Student: The nanobody covers a patch of helix, strands and loops on a DUF5679 domain-containing protein from unclassified Planctomycetota.

The target is: MATIPFPQFTPSARNRWEKVPDWAREKILETVWCGNCLAGTPMQLRVGRMENKCLILEGTCETCGNDVVRLIEPEE

The starting nanobody is: QVQLQESGGGLEQPGGSLRLSCATSGVGYDMILMGWYRQAPGKQRELVATFNHKWWGKYADFVEGRFTISRDNAKNTVYLQMNGLRPEDTAVYYCHAYTEEHWTYELFFYWGQGTQVTVSS

Predicted starting complex, target first:
């Protein structure tokens, strides 16, 4: 039986994500590029991690279920 | 105004190679994700490869290691090196990118005009 757990963040990714205001977090998750739908779509967030100083948000497209990612650049 | 311009398409024999280029202009410093898509006649446009800034990328399964996406940051140009071409690779290839508005996190999407790749049997 498959379950959908709450998002899993590494400690550094959580710290970076928590610096993003709540309204912006909602906006970010409402629009990610889905290469299957060829459009911006909402995502079901599953994983947050850091790579090369960028915050990587991974999940699935709520429209078609395809894997999607949203990258957040480092802040100055 | 952001613009994407593809080049490098043409006619090739099976097993041949082509290198596609996508030059960007306008607002290159806000580019977040770039990629290549293709559309054969009568079919939907489909992902070929995506490339984010430095290291994150994804290839469609049909690529089977034959294509490589890369970027020359100094020229604001993304490349698709296509090797081992097959007739089923015949399509119009499109460059795609999106930008992110800094204060609002809003995304804006852009497509190029396309470049034709034809692989004769």
């Amino acid at each position: 039986m498959a379950t959908i757990p709450f998002p899993q963040f590494t400690p550094s990714a959580r710290n970076r994500w928590e610096k993003v205001p709540d309204w912006a977090r909602e906006k970010i998750l409402e629009t990610v590029w889905c290469g299957n739908c060829l459009a911006g779509t909402p995502m079901q967030l599953r994983v947050g991690r850091m790579e090369n100083k960028c915050l990587i948000l991974e999940g699935t497209c709520e429209t078609c279920g395809n894997d999607v990612v949203r990258l957040i650049e480092p802040e100055e | 105004q952001v613009q994407l311009q593809e080049s490098g398409g043409g006619l090739e024999q099976p097993g041949g190679s082509l290198r596609l280029s996508c030059a960007t202009s306008g607002v290159g410093y806000d580019m977040i994700l770039m990629g290549w898509y293709r559309q054969a006649p009568g079919k939907q446009r489909e992902l070929v490869a995506t490339f984010n800034h430095k290291w994150w990328g994804k290839y469609a399964d049909f690529v089977e290691g034959r294509f490589t996406i890369s970027r020359d940051n100094a020229k604001n140009t993304v490349y698709l090196q296509m090797n081992g071409l097959r007739p089923e690779d015949t399509a119009v290839y499109y460059c795609h990118a999106y930008t992110e508005e800094h204060w609002t996190y809003e995304l804006f999407f852009y497509w190029g005009q396309g470049t034709q790749v034809t692989v004769s049997s």

How do they meet?

Tutor: Every structure and outcome here comes from prediction, not measurement. Numbering is sequential, not by an antibody scheme. The binder's framework residues Tyr37 and Trp111 join CDR3 residues His96, Tyr98 and Phe109 around target Trp33, while its Glu100, Tyr105 and Leu107 engage target Arg70. This design is our first baseline.

Student: What is the net effect of F109W on binding?

Tutor: A predicted net loss. Both rings rest against target Trp33 and Gly40, and binder Tyr105 even gains target Val20. The larger indole may fit less comfortably, but the contacts don't show why.

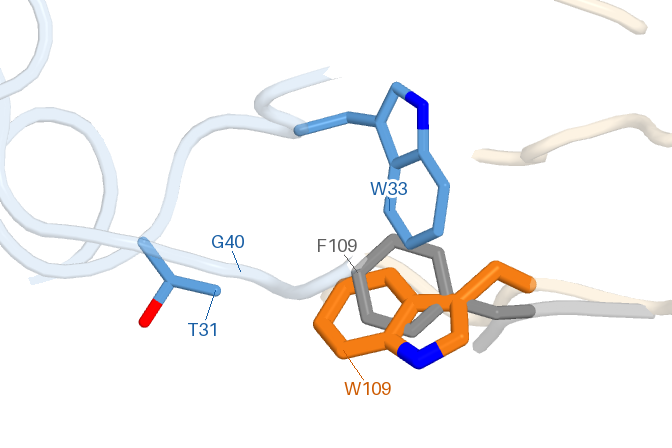
F109W, with the old side chain in gray, the new in orange, and target Thr31, Trp33 and Gly40 in blue. The close-ups each come from a single predicted structure, whose polar contacts are dashed; only those that persist from model to model count as bonds in the text.

Student: Would the N52Y mutant be a stronger or weaker candidate?

Tutor: Stronger, the prediction suggests, so it becomes the baseline. This CDR2 asparagine has no lasting target contact, whereas tyrosine grazes target Val69 and Leu71, perhaps covering the edge of a hydrophobic patch.

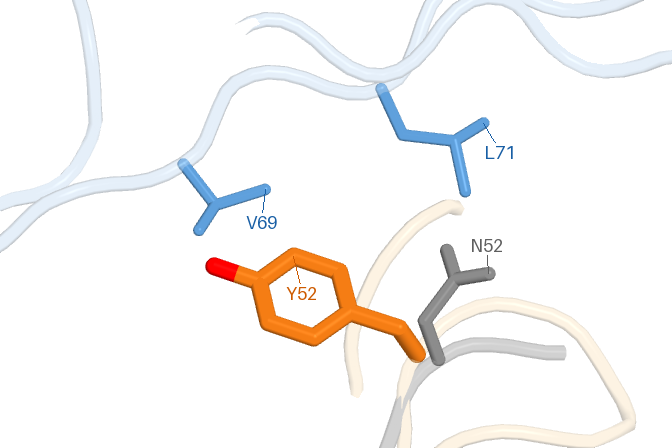
N52Y beside target Val69 and Leu71.

Student: How do you rate F109W on this new baseline?

Tutor: Most likely harmful again, as modelled. Tryptophan keeps target Trp33 and Gly40 and adds Thr31. Binder Leu107 gains target Val32, but binder Trp55 loses target Ile56. Losses on two backgrounds suggest that phenylalanine is the better size.

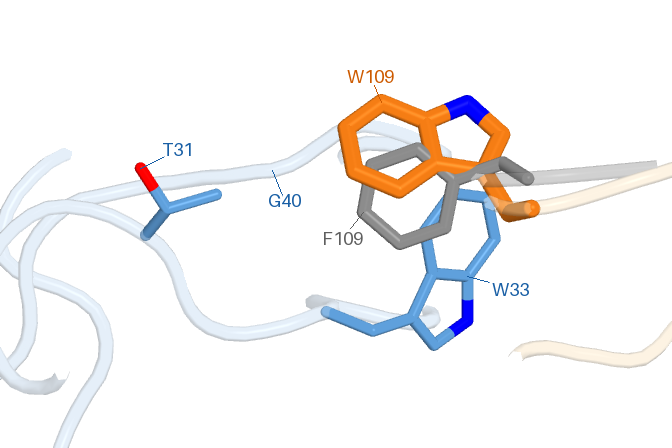
F109W beside target Thr31, Trp33 and Gly40.

Student: What is the net effect of H102R?

Tutor: None is predicted, so the baseline stands. Neither histidine nor arginine holds a target contact from this CDR3 position, so the added charge apparently goes unused.

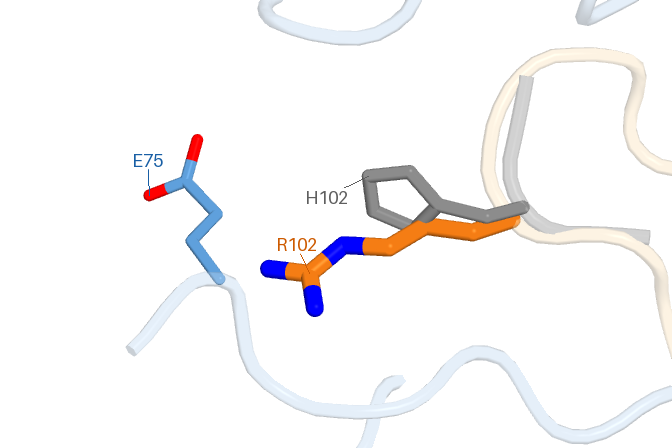
H102R with target Glu75.

Student: Is Y98W stronger or weaker?

Tutor: Much weaker, by prediction. Tyrosine lies against target Trp33, and tryptophan keeps that contact while reaching target Arg70. Its bulk may disturb two residues that much of CDR3 relies on. More contact need not mean a better fit.

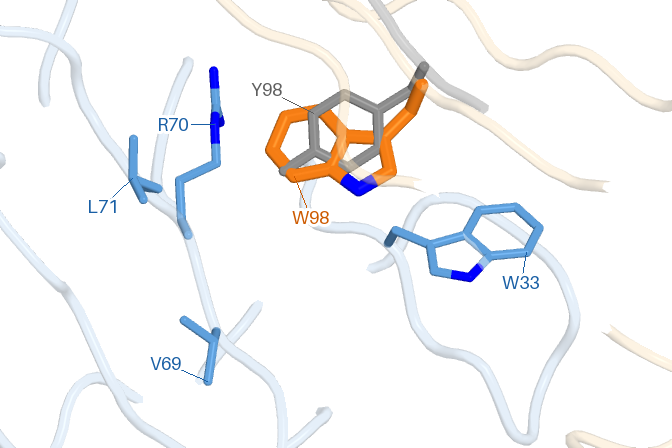
Y98W among target Trp33, Val69, Arg70 and Leu71.

Student: Rate E100R as a replacement.

Tutor: Very harmful to expected binding. Glutamate forms a salt bridge with target Arg70, and arginine puts a positive charge there instead. It does pair with target Glu73, and binder Asp30 no longer sits close to that acid, but repulsion from Arg70 probably outweighs both benefits.

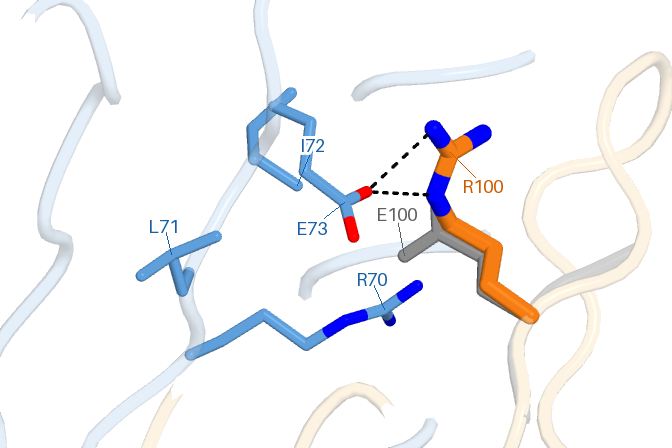
E100R near target Arg70 and Glu73.

Student: What does L33V do to binding overall?

Tutor: It gives a computed net gain and joins the baseline. In CDR1, leucine only brushes target Trp33, and the shorter valine has no steady contact. Binder Ile32 loses target Leu71, but in CDR2, His53 gains target Cys54 and a hydrogen bond to target Glu73, while Trp55 gains a hydrogen bond to target Glu51. Trimming the side chain may let the neighbouring loop settle.

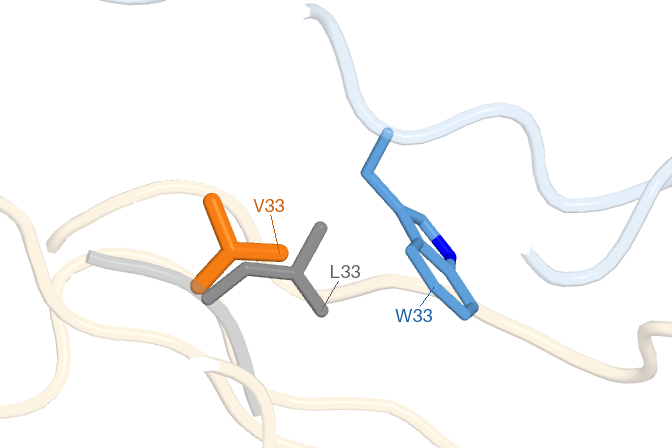
L33V beside target Trp33.

Student: Would Y98I+Y105Q+F109V be stronger or weaker?

Tutor: Far weaker, it seems from the prediction. Binder Tyr98 and Phe109 normally touch target Trp33, and Tyr105 lies on the target helix at Trp23, Ala24 and Ile28. The mutant cannot be placed reliably, so its contacts are unknown. Lost aromatic packing is a plausible cause, though no single replacement can be blamed.

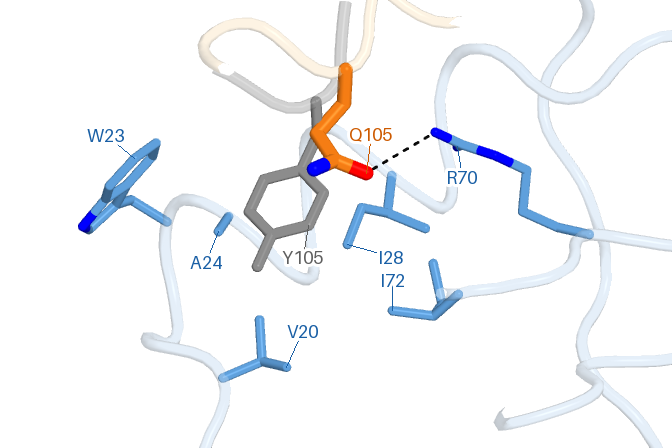
Y105Q among target Val20, Trp23, Ala24, Ile28, Arg70 and Ile72.

Student: How does L107E rate?

Tutor: Very harmful, as modelled. Like leucine, glutamate touches target Thr31 and Arg70, and it adds a salt bridge to the latter. However, binder Tyr105 loses its backbone hydrogen bond to Arg70, and target Glu73 loses its packing with binder Ile32 and its hydrogen bond with binder His53. The new pair may pull the interface out of register.

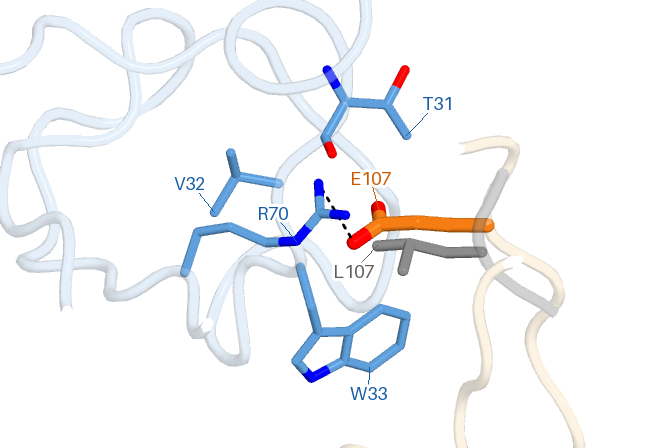
L107E near target Thr31, Val32, Trp33 and Arg70.

Student: What is the net effect of H53F+T104Y+Y105G?

Tutor: A predicted net loss. Binder Phe53 keeps histidine's packing but cannot make its hydrogen bond to target Glu73, which also loses binder Ile32. Binder Tyr104 leans on target Trp23, which threonine only skims, while Gly105 gives up both the target helix and Arg70. Their separate effects are unresolved.

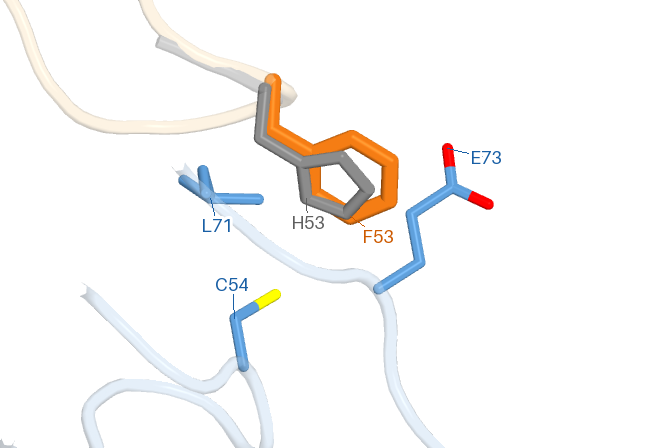
H53F beside target Cys54, Leu71 and Glu73.

Student: Is T104E a stronger or weaker candidate?

Tutor: Neither; it is predicted to be equivalent, so threonine stays. Light contact with target Trp23 and Lys27 gives way to a backbone hydrogen bond with Lys27. No salt bridge forms, which may be why the charge adds little.

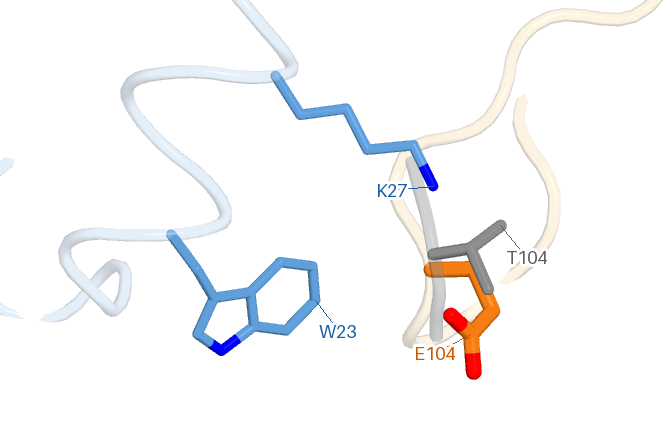
T104E beside target Trp23 and Lys27.

Student: Rate I32Q for me.

Tutor: Most likely harmful, the prediction says. Both side chains rest on target Glu73 from CDR1, so the contacts leave the loss unexplained. Glutamine's greater polarity and flexibility might carry a cost.

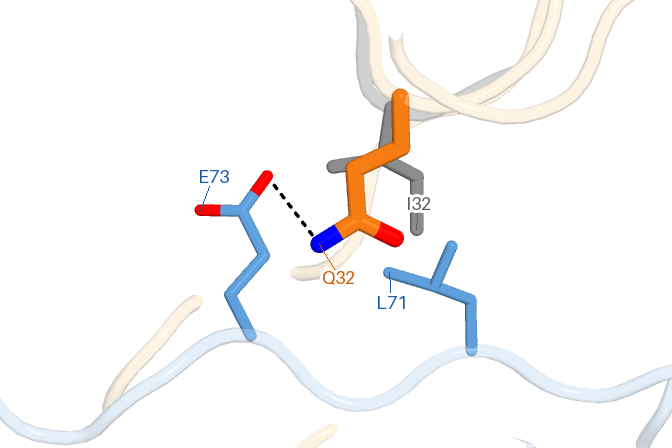
I32Q beside target Leu71 and Glu73.

Student: What happens to binding with H53Y+W56F+E100S?

Tutor: A large computed loss. Binder Tyr53 keeps histidine's packing without its hydrogen bond to target Glu73. Binder Phe56 loses tryptophan's hold on target Ile56 and Val69, and Ser100 trades the salt bridge with target Arg70 for a hydrogen bond. Any of these could contribute.

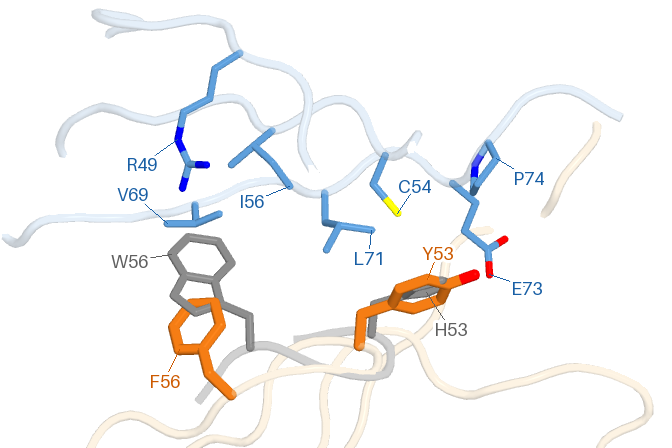
H53Y+W56F near target Cys54, Ile56, Val69, Leu71 and Glu73.

Student: Would E100Q+H102R+T104D be stronger or weaker?

Tutor: Stronger, as modelled, and all three enter the baseline. Binder Gln100 holds target Arg70 by a hydrogen bond instead of a salt bridge. Binder Arg102 pairs with target Glu76, where histidine has no partner. Binder Asp104 rests on target Trp23 and makes both a salt bridge and a backbone hydrogen bond with target Lys27. Elsewhere, binder Ile32 regains target Leu71, and binder Tyr105 leaves Trp23. The new charge pairs may explain the gain, but H102R alone is neutral, and the credit belongs to the set.

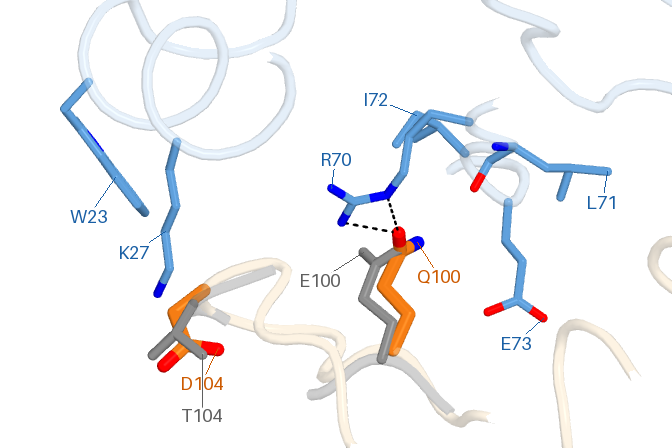
E100Q+T104D near target Trp23, Lys27, Arg70 and Glu73.

Student: How do you rate L107F?

Tutor: Very harmful to predicted binding. Phenylalanine keeps target Arg70 but loses Thr31, which binder Phe109 picks up. Although binder Tyr105 regains target Trp23, binder Tyr52 and Trp55 lose target Val69 and Glu51, respectively. The rigid ring may shift the binder enough to loosen CDR2.

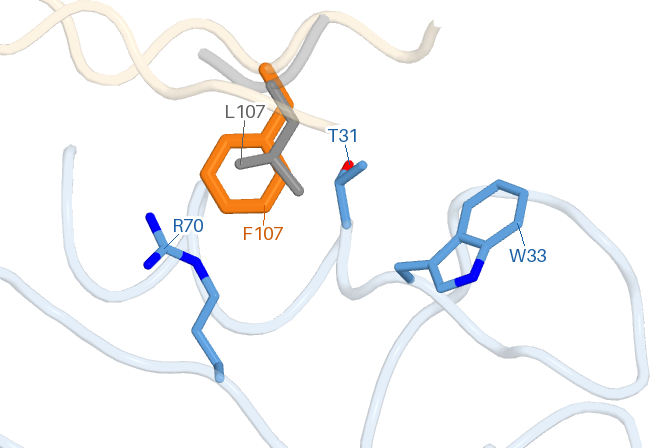
L107F near target Thr31, Trp33 and Arg70.

Student: What is the net effect of I32Q+Y52N+D104A?

Tutor: A large predicted loss. Binder Gln32 hydrogen-bonds to target Glu73 but leaves Leu71. Binder Asn52 loses target Val69, and Ala104 only grazes target Trp23 and Lys27. Binder His53 also lets go of target Cys54 and Glu73. This agrees with the single replacements at 32 and 52, although alanine's share is unknown.

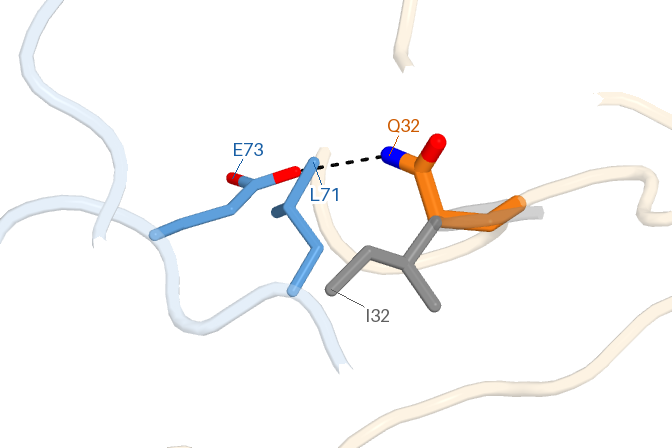
I32Q with target Leu71 and Glu73.

Student: Which design comes out best overall?

Tutor: The one carrying L33V+N52Y+E100Q+H102R+T104D. It is predicted to bind far better than the start, with a confidently modelled interface.

Its sequence is: QVQLQESGGGLEQPGGSLRLSCATSGVGYDMIVMGWYRQAPGKQRELVATFYHKWWGKYADFVEGRFTISRDNAKNTVYLQMNGLRPEDTAVYYCHAYTQERWDYELFFYWGQGTQVTVSS

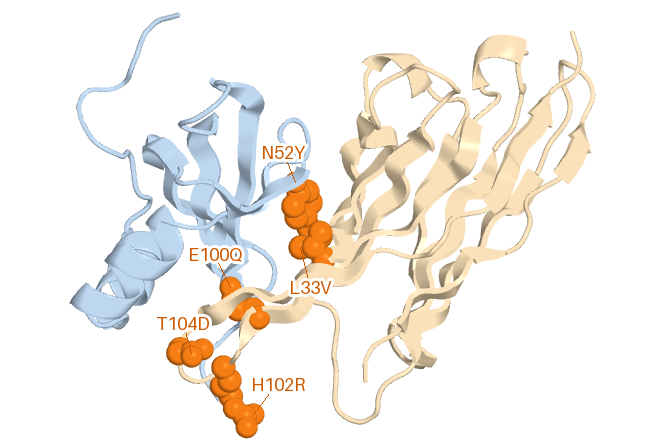
The final complex, with the target in pale blue, the binder in pale orange, and side chains that differ from the start as orange spheres.

Student: So what does this target want from a binder?

Tutor: The predictions favor an aromatic cluster around target Trp33, with binder Tyr98 and Phe109 beside the untested Tyr37, His96 and Trp111. They also favor keeping binder Tyr105 on the helix and Leu107 against target Thr31 and Arg70. The target's hydrophobic strands suit binder Ile32, Tyr52 and apparently Trp56, with the smaller valine at binder position 33 and binder His53 hydrogen-bonding to target Glu73.

Binder Gln100, Arg102 and Asp104 are favored as a set, facing target Arg70, Glu76 and Lys27, respectively. In the binder, the predictions argue against tryptophan at 98 or 109, arginine at 100, glutamine at 32, glutamate or phenylalanine at 107, and stripping the aromatic rings from CDR3.